The target is a bacterial DUF3501 family protein.

Target sequence: MMQPVTIDEVRNIAEYEVWREEWRPRMIAMKDRRRVRVGGHLTFLFENHDTVLYQVQEMMRIERIVRRHEIEHEIRTYNELIPKANGLCASLLIEYETPEERAVWLRKLLGLENHVWFLVGETAPVKASFDTRQISTDRISSVQYVSFQFSPEQAKLFSNAAKLVVDHPEYTAEAVLTAAQLAELSADFR

Starting minibinder: MKKHEIIRQAIRLVKEYKDDPEIIIIVVEIALKLLKEIKKEDDFDDFDLRLINRLENRVMEAKKR

In silico complex, binder last:
């Protein structure tokens, strides 16, 4: 069972700067295995305890967050990305080269929350659940938070083959997960 | 680290001028423009995109005030 980040494991900024030199390369390598690109512009980064901790520590570093209650707020915010049993959670990044191009596509991709699926073997498709706080009436945000819930059978089959599908009218693409991605993400079910 | 310094300074100024929506809009729009100019030279990872998204949301909030 994947555990949430706790305040006890969060290092202060000075300690983090030292640890970051050895830890960040390991996090980059792990995130590479947790990254699934679907088409040219949608990247799913699947979250776990360590990516949430990394996010908290990097936010503290960048924003110079030192007060305990502010750190606790960041922890609570990002712990929402910890997957549940037999679940996966991802940050969905909508990537375009310019702010102008991105603004156009964030309007065109309205409705995306109804068009994202995981296919595991020959079982029924698993529909993504989106955090609707990132969706407005006229556009979506460039970062979305997406979860998938699998049956016990699907969780067992996941390591054999899985495919991530986007079937939005303006954006149709799919990605077959690599062996490295399958192995990395299957660990979230144990 | 030029992109992270731009983002960090923008965040600091948004906090400092939290009660002045016109200043927030100017600060963030300048930061976003500067980040656009360096994007072709640096890769932006998932963390960078989250920071940019947070800045864009601050502009949207400020324009509603």
């Amino acid at each position: 069972m994947m555990q949430p980040v706790t305040i006890d494991e969060v290092r202060n900024i000075a300690e983090y700067e030292v640890w970051r030199e050895e830890w960040r390369p390991r996090m980059i390598a792990m995130k590479d295995r947790r990254r699934v690109r679907v088409g040219g512009h949608l990247t799913f980064l699947f979250e776990n305890h360590d990516t949430v901790l990394y996010q908290v520590q990097e936010m503290m570093r960048i924003e110079r967050i030192v007060r305990r209650h502010e750190i606790e707020h960041e922890i609570r915010t990002y712990n929402e990305l910890i997957p549940k049993a037999n679940g996966l959670c991802a940050s969905l990044l909508i990537e375009y080269e310019t702010p102008e191009e991105r603004a156009v596509w964030l309007r065109k991709l309205l409705g995306l929350e109804n068009h994202v699926w995981f296919l595991v073997g020959e079982t029924a498709p698993v529909k993504a659940s989106f955090d609707t706080r990132q969706i407005s009436t006229d556009r979506i945000s460039s970062v979305q938070y997406v979860s998938f819930q699998f049956s016990p059978e699907q969780a067992k089959l996941f390591s054999n083959a899985a495919k991530l599908v986007v079937d939005h009218p303006e954006y149709t693409a799919e990605a077959v997960l690599t062996a490295a991605q399958l192995a990395e993400l299957s660990a979230d079910f144990r | 680290m030029k992109k992270h310094e731009i983002i960090r300074q923008a965040i600091r100024l948004v906090k400092e001028y939290k009660d002045d929506p016109e200043i927030i809009i100017i600060v963030v729009e300048i930061a976003l423009k500067l980040l656009k100019e360096i994007k072709k030279e640096d890769d932006f990872d998932d963390f960078d995109l989250r920071l940019i998204n947070r800045l864009e949301n601050r502009v949207m909030e400020a324009k509603k005030r």

Nothing here is measured in a lab: the structures are predictions, and every effect is judged from the computed interface.

We begin with phenylalanine in place of the binder's Leu49, a third-helix residue that rests against target Glu95. The modelled interface improves, and this mutant becomes the parent, the design we build on. The ring keeps that contact and also reaches the target's Leu93, Ser142 and Val143, probably covering a largely nonpolar patch more fully than leucine can.

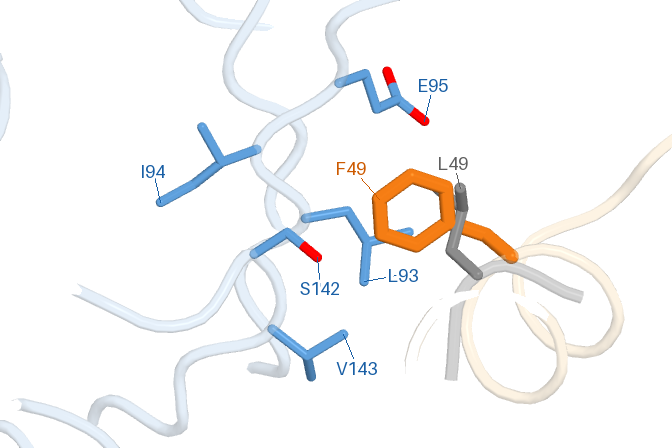
Phenylalanine in place of Leu49 near target Leu93, Glu95, Ser142 and Val143, with the old side chain gray, the new one orange and target residues blue. Dashes in these pictures mark polar contacts in a single prediction; the text goes by what most predictions agree on, which may be fewer bonds.

One turn along, serine replaces Asn53, which hydrogen-bonds to target Ser142 and touches Val143. Predicted binding is improved, so we keep it. Serine holds both contacts and adds a hydrogen bond to target Ser141, while binder Asn57 now bonds to Ser141 too. A smaller polar side chain seems to fit better against this stretch.

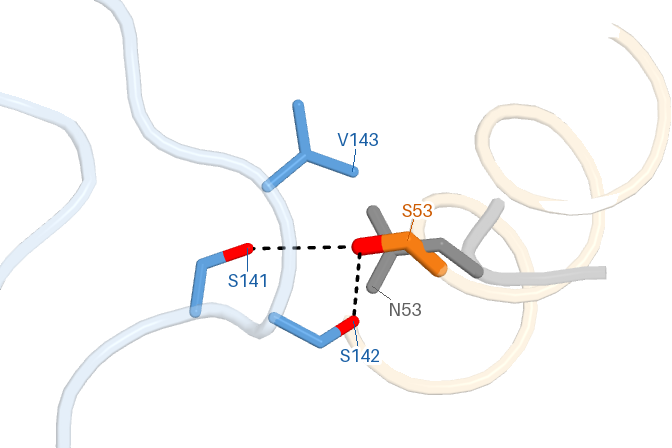
Serine in place of Asn53, with target Ser141, Ser142 and Val143.

Now take that Asn57, with its bond to target Ser141, and put aspartate in its place. The modelled interface improves, and aspartate is carried forward. Nearly identical in shape, it retains the hydrogen bond, and its negative charge adds a salt bridge to target Arg139, the likely source of the gain.

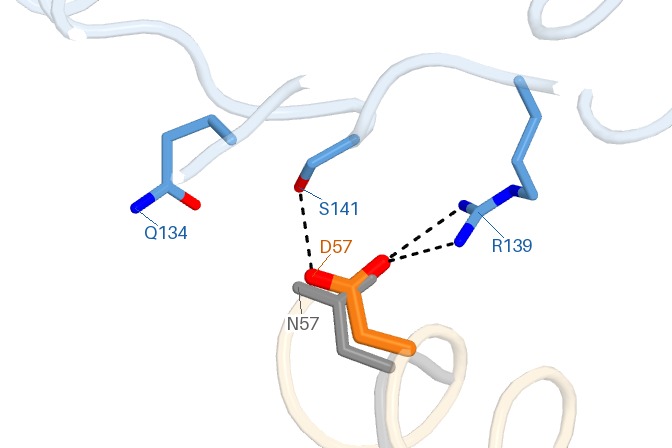
Aspartate in place of Asn57, with target Gln134, Arg139 and Ser141.

Next is valine in place of Arg50, which forms a salt bridge with target Glu47 and a hydrogen bond with Ser91. Predicted binding is sharply reduced, and the parent stands. Valine touches only target Val143, and binder Ser53 loses its bond to Ser141. Presumably so short a side chain offers too little packing to make up for the lost polar contacts.

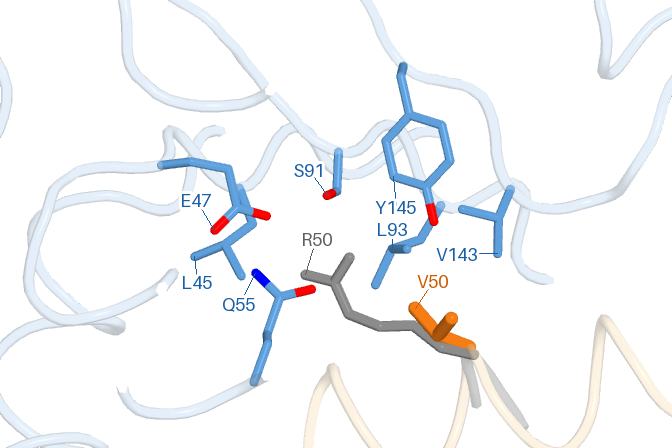
Valine in place of Arg50, with target Glu47, Ser91 and Val143 among the surrounding residues.

This mutant has arginine in place of Lys36 and phenylalanine in place of Leu51. Lys36, on the second helix, touches target Thr98 and pairs with Glu100, while Leu51 lies against target Met59 and Ile62. The modelled interface deteriorates badly, so neither is kept. The arginine loses the salt bridge and only grazes target Glu97; the phenylalanine keeps leucine's partners and adds Glu63. The lost charge pair or crowding by the ring could be responsible, and we cannot separate them.

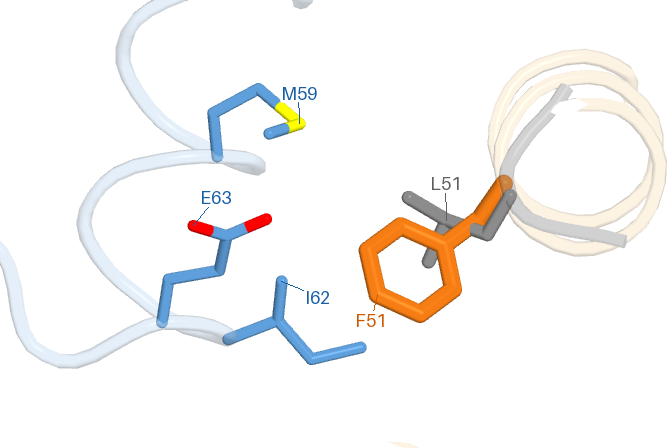
Phenylalanine in place of Leu51, with target Met59, Ile62 and Glu63.

Here we have glutamate in place of His4, lysine in place of Glu16, and glutamate in place of Met60. His4, on the first helix, touches target Ile62, Glu16 has no stable partner, and Met60 leans on target Arg139. Predicted binding is improved, and all three enter the parent. Glu4 adds a salt bridge to target Arg61, Lys16 still has no partner, and Glu60 still leans on Arg139. The new bridge is a plausible explanation, though no substitution is tested alone.

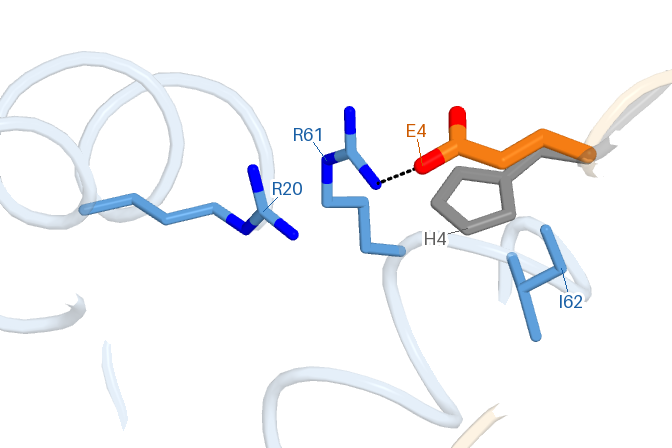
Glutamate in place of His4, with target Arg20, Arg61 and Ile62.

Now consider valine in place of Phe47, methionine in place of Phe49 and glutamine in place of Asp57. On the target, Phe47 lies across Gln55, Glu58, Met59 and Ile62, Phe49 covers the patch around Leu93 and Val143, and Asp57 holds Arg139 and Ser141. The result is a large deterioration of the modelled interface, and we stay with the parent. Val47 reaches only target Tyr54 and Glu58, Met49 only Leu93, and Gln57 nothing consistently. Losing both rings and a salt bridge probably explains the drop, in unknown shares.

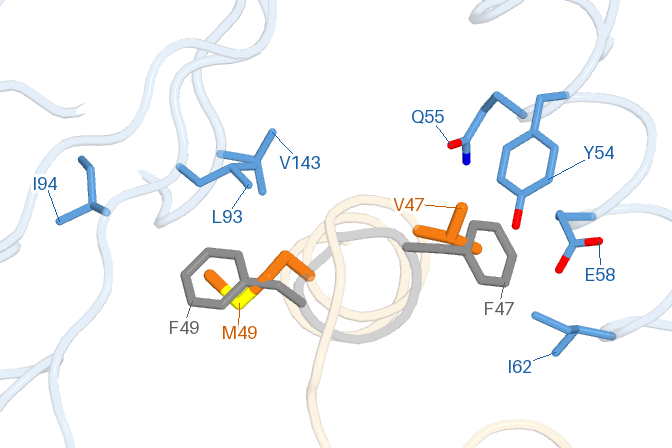
Methionine in place of Phe49 and valine in place of Phe47, with target Tyr54, Gln55, Glu58, Ile62, Leu93 and Val143.

The next mutant puts tyrosine in place of Arg8, tryptophan in place of Leu32 and asparagine in place of Lys64. Arg8 touches target Ile62 and sits near the like charge of Arg64, Leu32 meets target Pro99, and Lys64 pairs with target Asp138. Predicted binding is reduced, and the set is dropped. Tyr8 shifts onto target Glu63 and Arg64, Trp32 stays on Pro99, and Asn64 has no lasting contact. The missing bridge to Asp138 may matter, but so may either bulky ring.

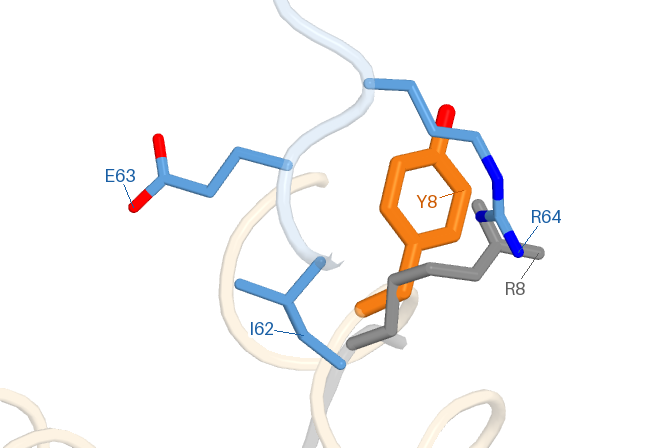
Tyrosine in place of Arg8, with target Ile62, Glu63 and Arg64.

What about leucine in place of Lys39, a second-helix residue that only brushes target Glu97? The modelled interface deteriorates, so lysine stays. Leucine finds no stable partner, and binder Arg8 slips from target Ile62 to Arg64. With so little direct contact at position 39, the contacts do not clearly explain this result.

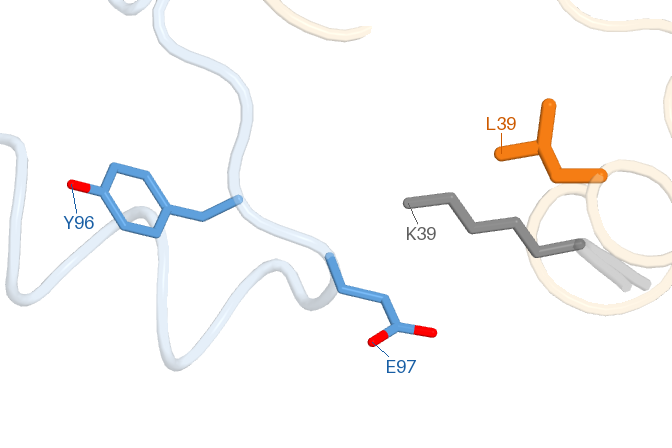
Leucine in place of Lys39, with target Tyr96 and Glu97.

We return to Arg8, against target Ile62 and near Arg64, and put glutamine in its place. Predicted binding is essentially unchanged, and the parent keeps arginine. Glutamine preserves the contact with Ile62 and removes the pairing of like charges, which suggests that this repulsion costs little.

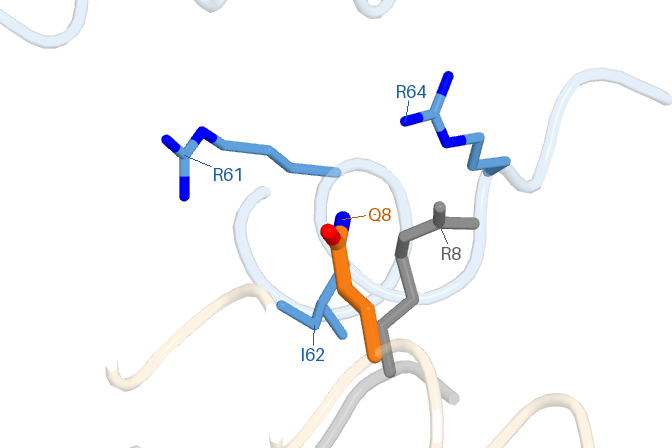
Glutamine in place of Arg8, with target Arg61, Ile62 and Arg64.

Now lysine goes in place of Glu60, which rests on target Arg139. This reduces predicted binding and is set aside. Lysine brings a positive charge close to that arginine, and binder Ser53 loses touch with target Val143. Repulsion is the likely cause, in a spot where Arg139 also serves as the partner of binder Asp57.

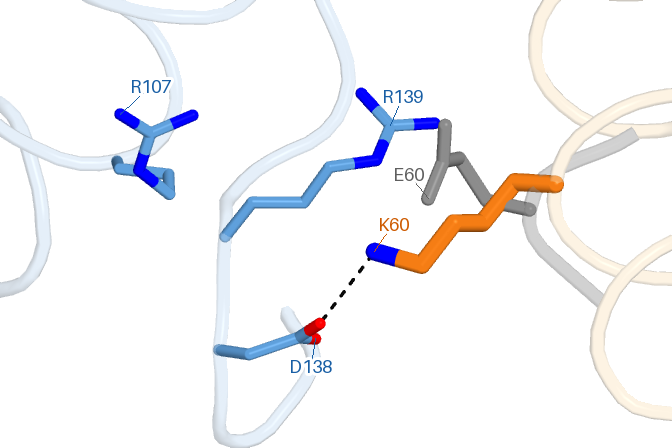
Lysine in place of Glu60, with target Arg107, Asp138 and Arg139.

Then comes asparagine in place of Asp46, which sits at the start of the third helix, pairing with target Lys31 and touching Leu45. The modelled interface deteriorates, and we retain aspartate. Asparagine contacts target Leu45 and Leu93 but cannot form the salt bridge. Since the shapes are so similar, the charge is probably what counts.

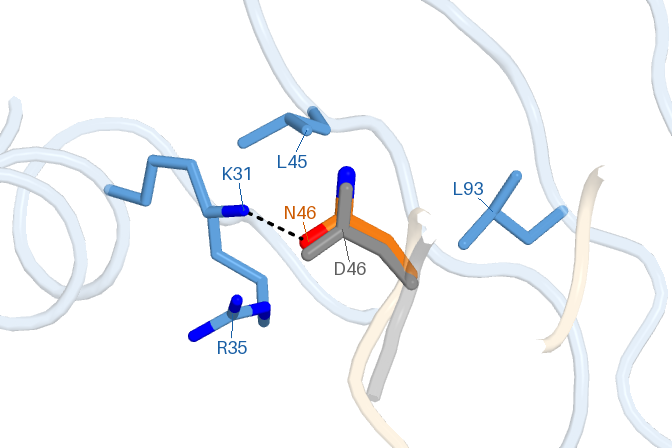
Asparagine in place of Asp46, with target Lys31, Arg35, Leu45 and Leu93.

This mutant has glutamate in place of Asp45 and alanine in place of Glu60. Asp45, in the loop before the third helix, pairs with target Arg24, and Glu60 rests on target Arg139. Predicted binding is improved, giving us a new parent. Glu45 bridges to both Arg24 and Lys31 of the target and lies against Tyr54, hydrogen-bonding to it, although it also nears Glu58. Ala60 still touches Arg139. The longer reach of glutamate is an appealing explanation, but this mutant alone cannot assign the credit.

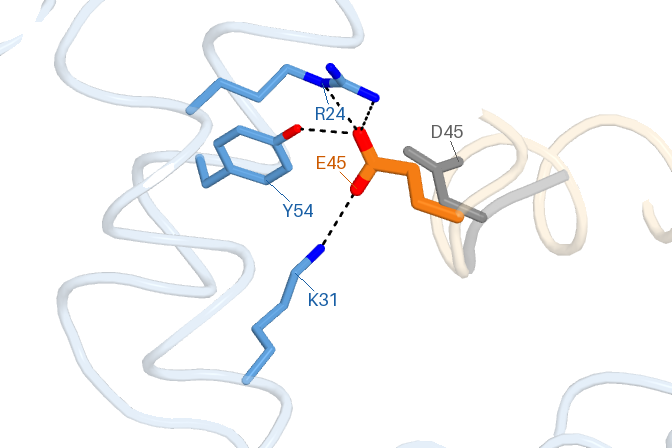
Glutamate in place of Asp45, with target Arg24, Lys31 and Tyr54.

Next we put leucine in place of Asp57, the partner of target Arg139 and Ser141. The modelled interface deteriorates, so aspartate remains. Leucine hardly reaches either residue, and binder Ser53 loses a hydrogen bond to the backbone of target Val143. A hydrocarbon side chain can supply neither salt bridge nor hydrogen bond, which this polar site appears to reward.

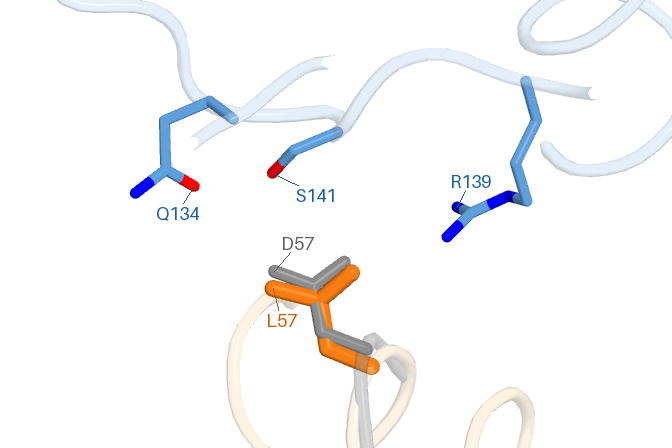
Leucine in place of Asp57, with target Gln134, Arg139 and Ser141.

Now take threonine in place of Ala31, which has no stable target contact, together with isoleucine in place of Arg50, which bonds to target Glu47 and Ser91. Predicted binding is about the same, and the parent is retained. Thr31 finds no partner, Ile50 touches target Val143, and binder Asp46 gains a salt bridge to target Arg35. So arginine is not indispensable here, despite the valine result. Isoleucine may fill the space better, or the changed background may compensate; the contacts do not settle it.

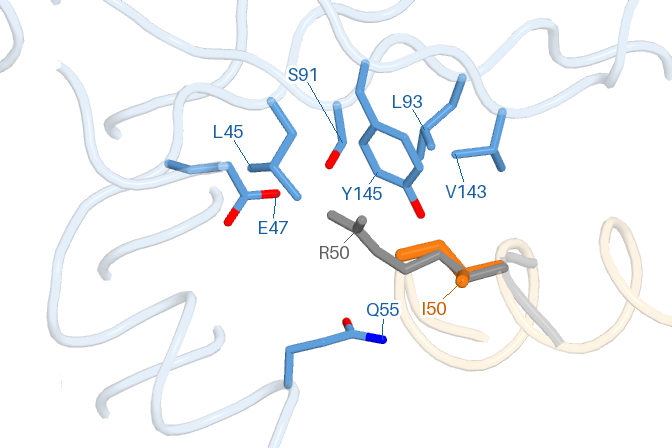
Isoleucine in place of Arg50, with target Glu47, Ser91 and Val143 among the surrounding residues.

We also put glutamate back in place of Ala60, which touches target Arg139. The modelled interface holds level, and alanine stays. Glutamate keeps that contact and adds a salt bridge to target Arg107, with no evident benefit. Because the two residues are interchangeable here, the earlier gain from the double substitution most likely belongs to Glu45.

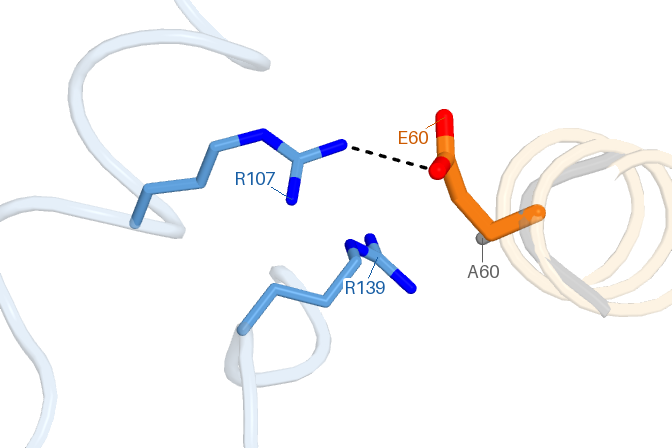
Glutamate in place of Ala60, with target Arg107 and Arg139.

The best design is therefore the parent carrying Glu4, Lys16, Glu45, Phe49, Ser53, Asp57 and Ala60. Its interface is modelled with confidence, and its predicted binding is greatly improved over the start.

Final sequence: MKKEEIIRQAIRLVKKYKDDPEIIIIVVEIALKLLKEIKKEDDFEDFDFRLISRLEDRVAEAKKR

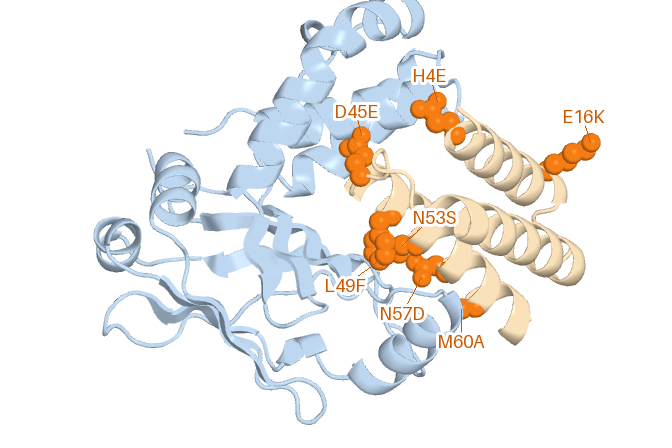
The final complex, with the target pale blue, the binder pale orange and side chains that differ from the start as orange spheres.

So what does this target want? The predictions favor an interface carried by the binder's third helix and the loop before it. Position 49 suits an aromatic ring over target Leu93 and Val143, and position 53 a small hydrogen-bonding residue beside target Ser141 and Ser142. Phe47 and Leu51 cover target Met59 and Ile62 and seem worth keeping, though they are only changed alongside other residues.

Around that core, the predictions favor acids facing the target's basic residues: glutamate at 45 for Arg24 and Lys31, aspartate at 46 for Lys31, aspartate at 57 for Arg139 and, less certainly, glutamate at 4 for Arg20 and Arg61. Position 8 accepts arginine or glutamine, and position 60 alanine or glutamate. Arginine is the safer choice at 50, with isoleucine tolerated in one setting. The predictions argue against valine at 50, leucine at 39, a positive charge at 60, and removing the negative charge at 46 or 57.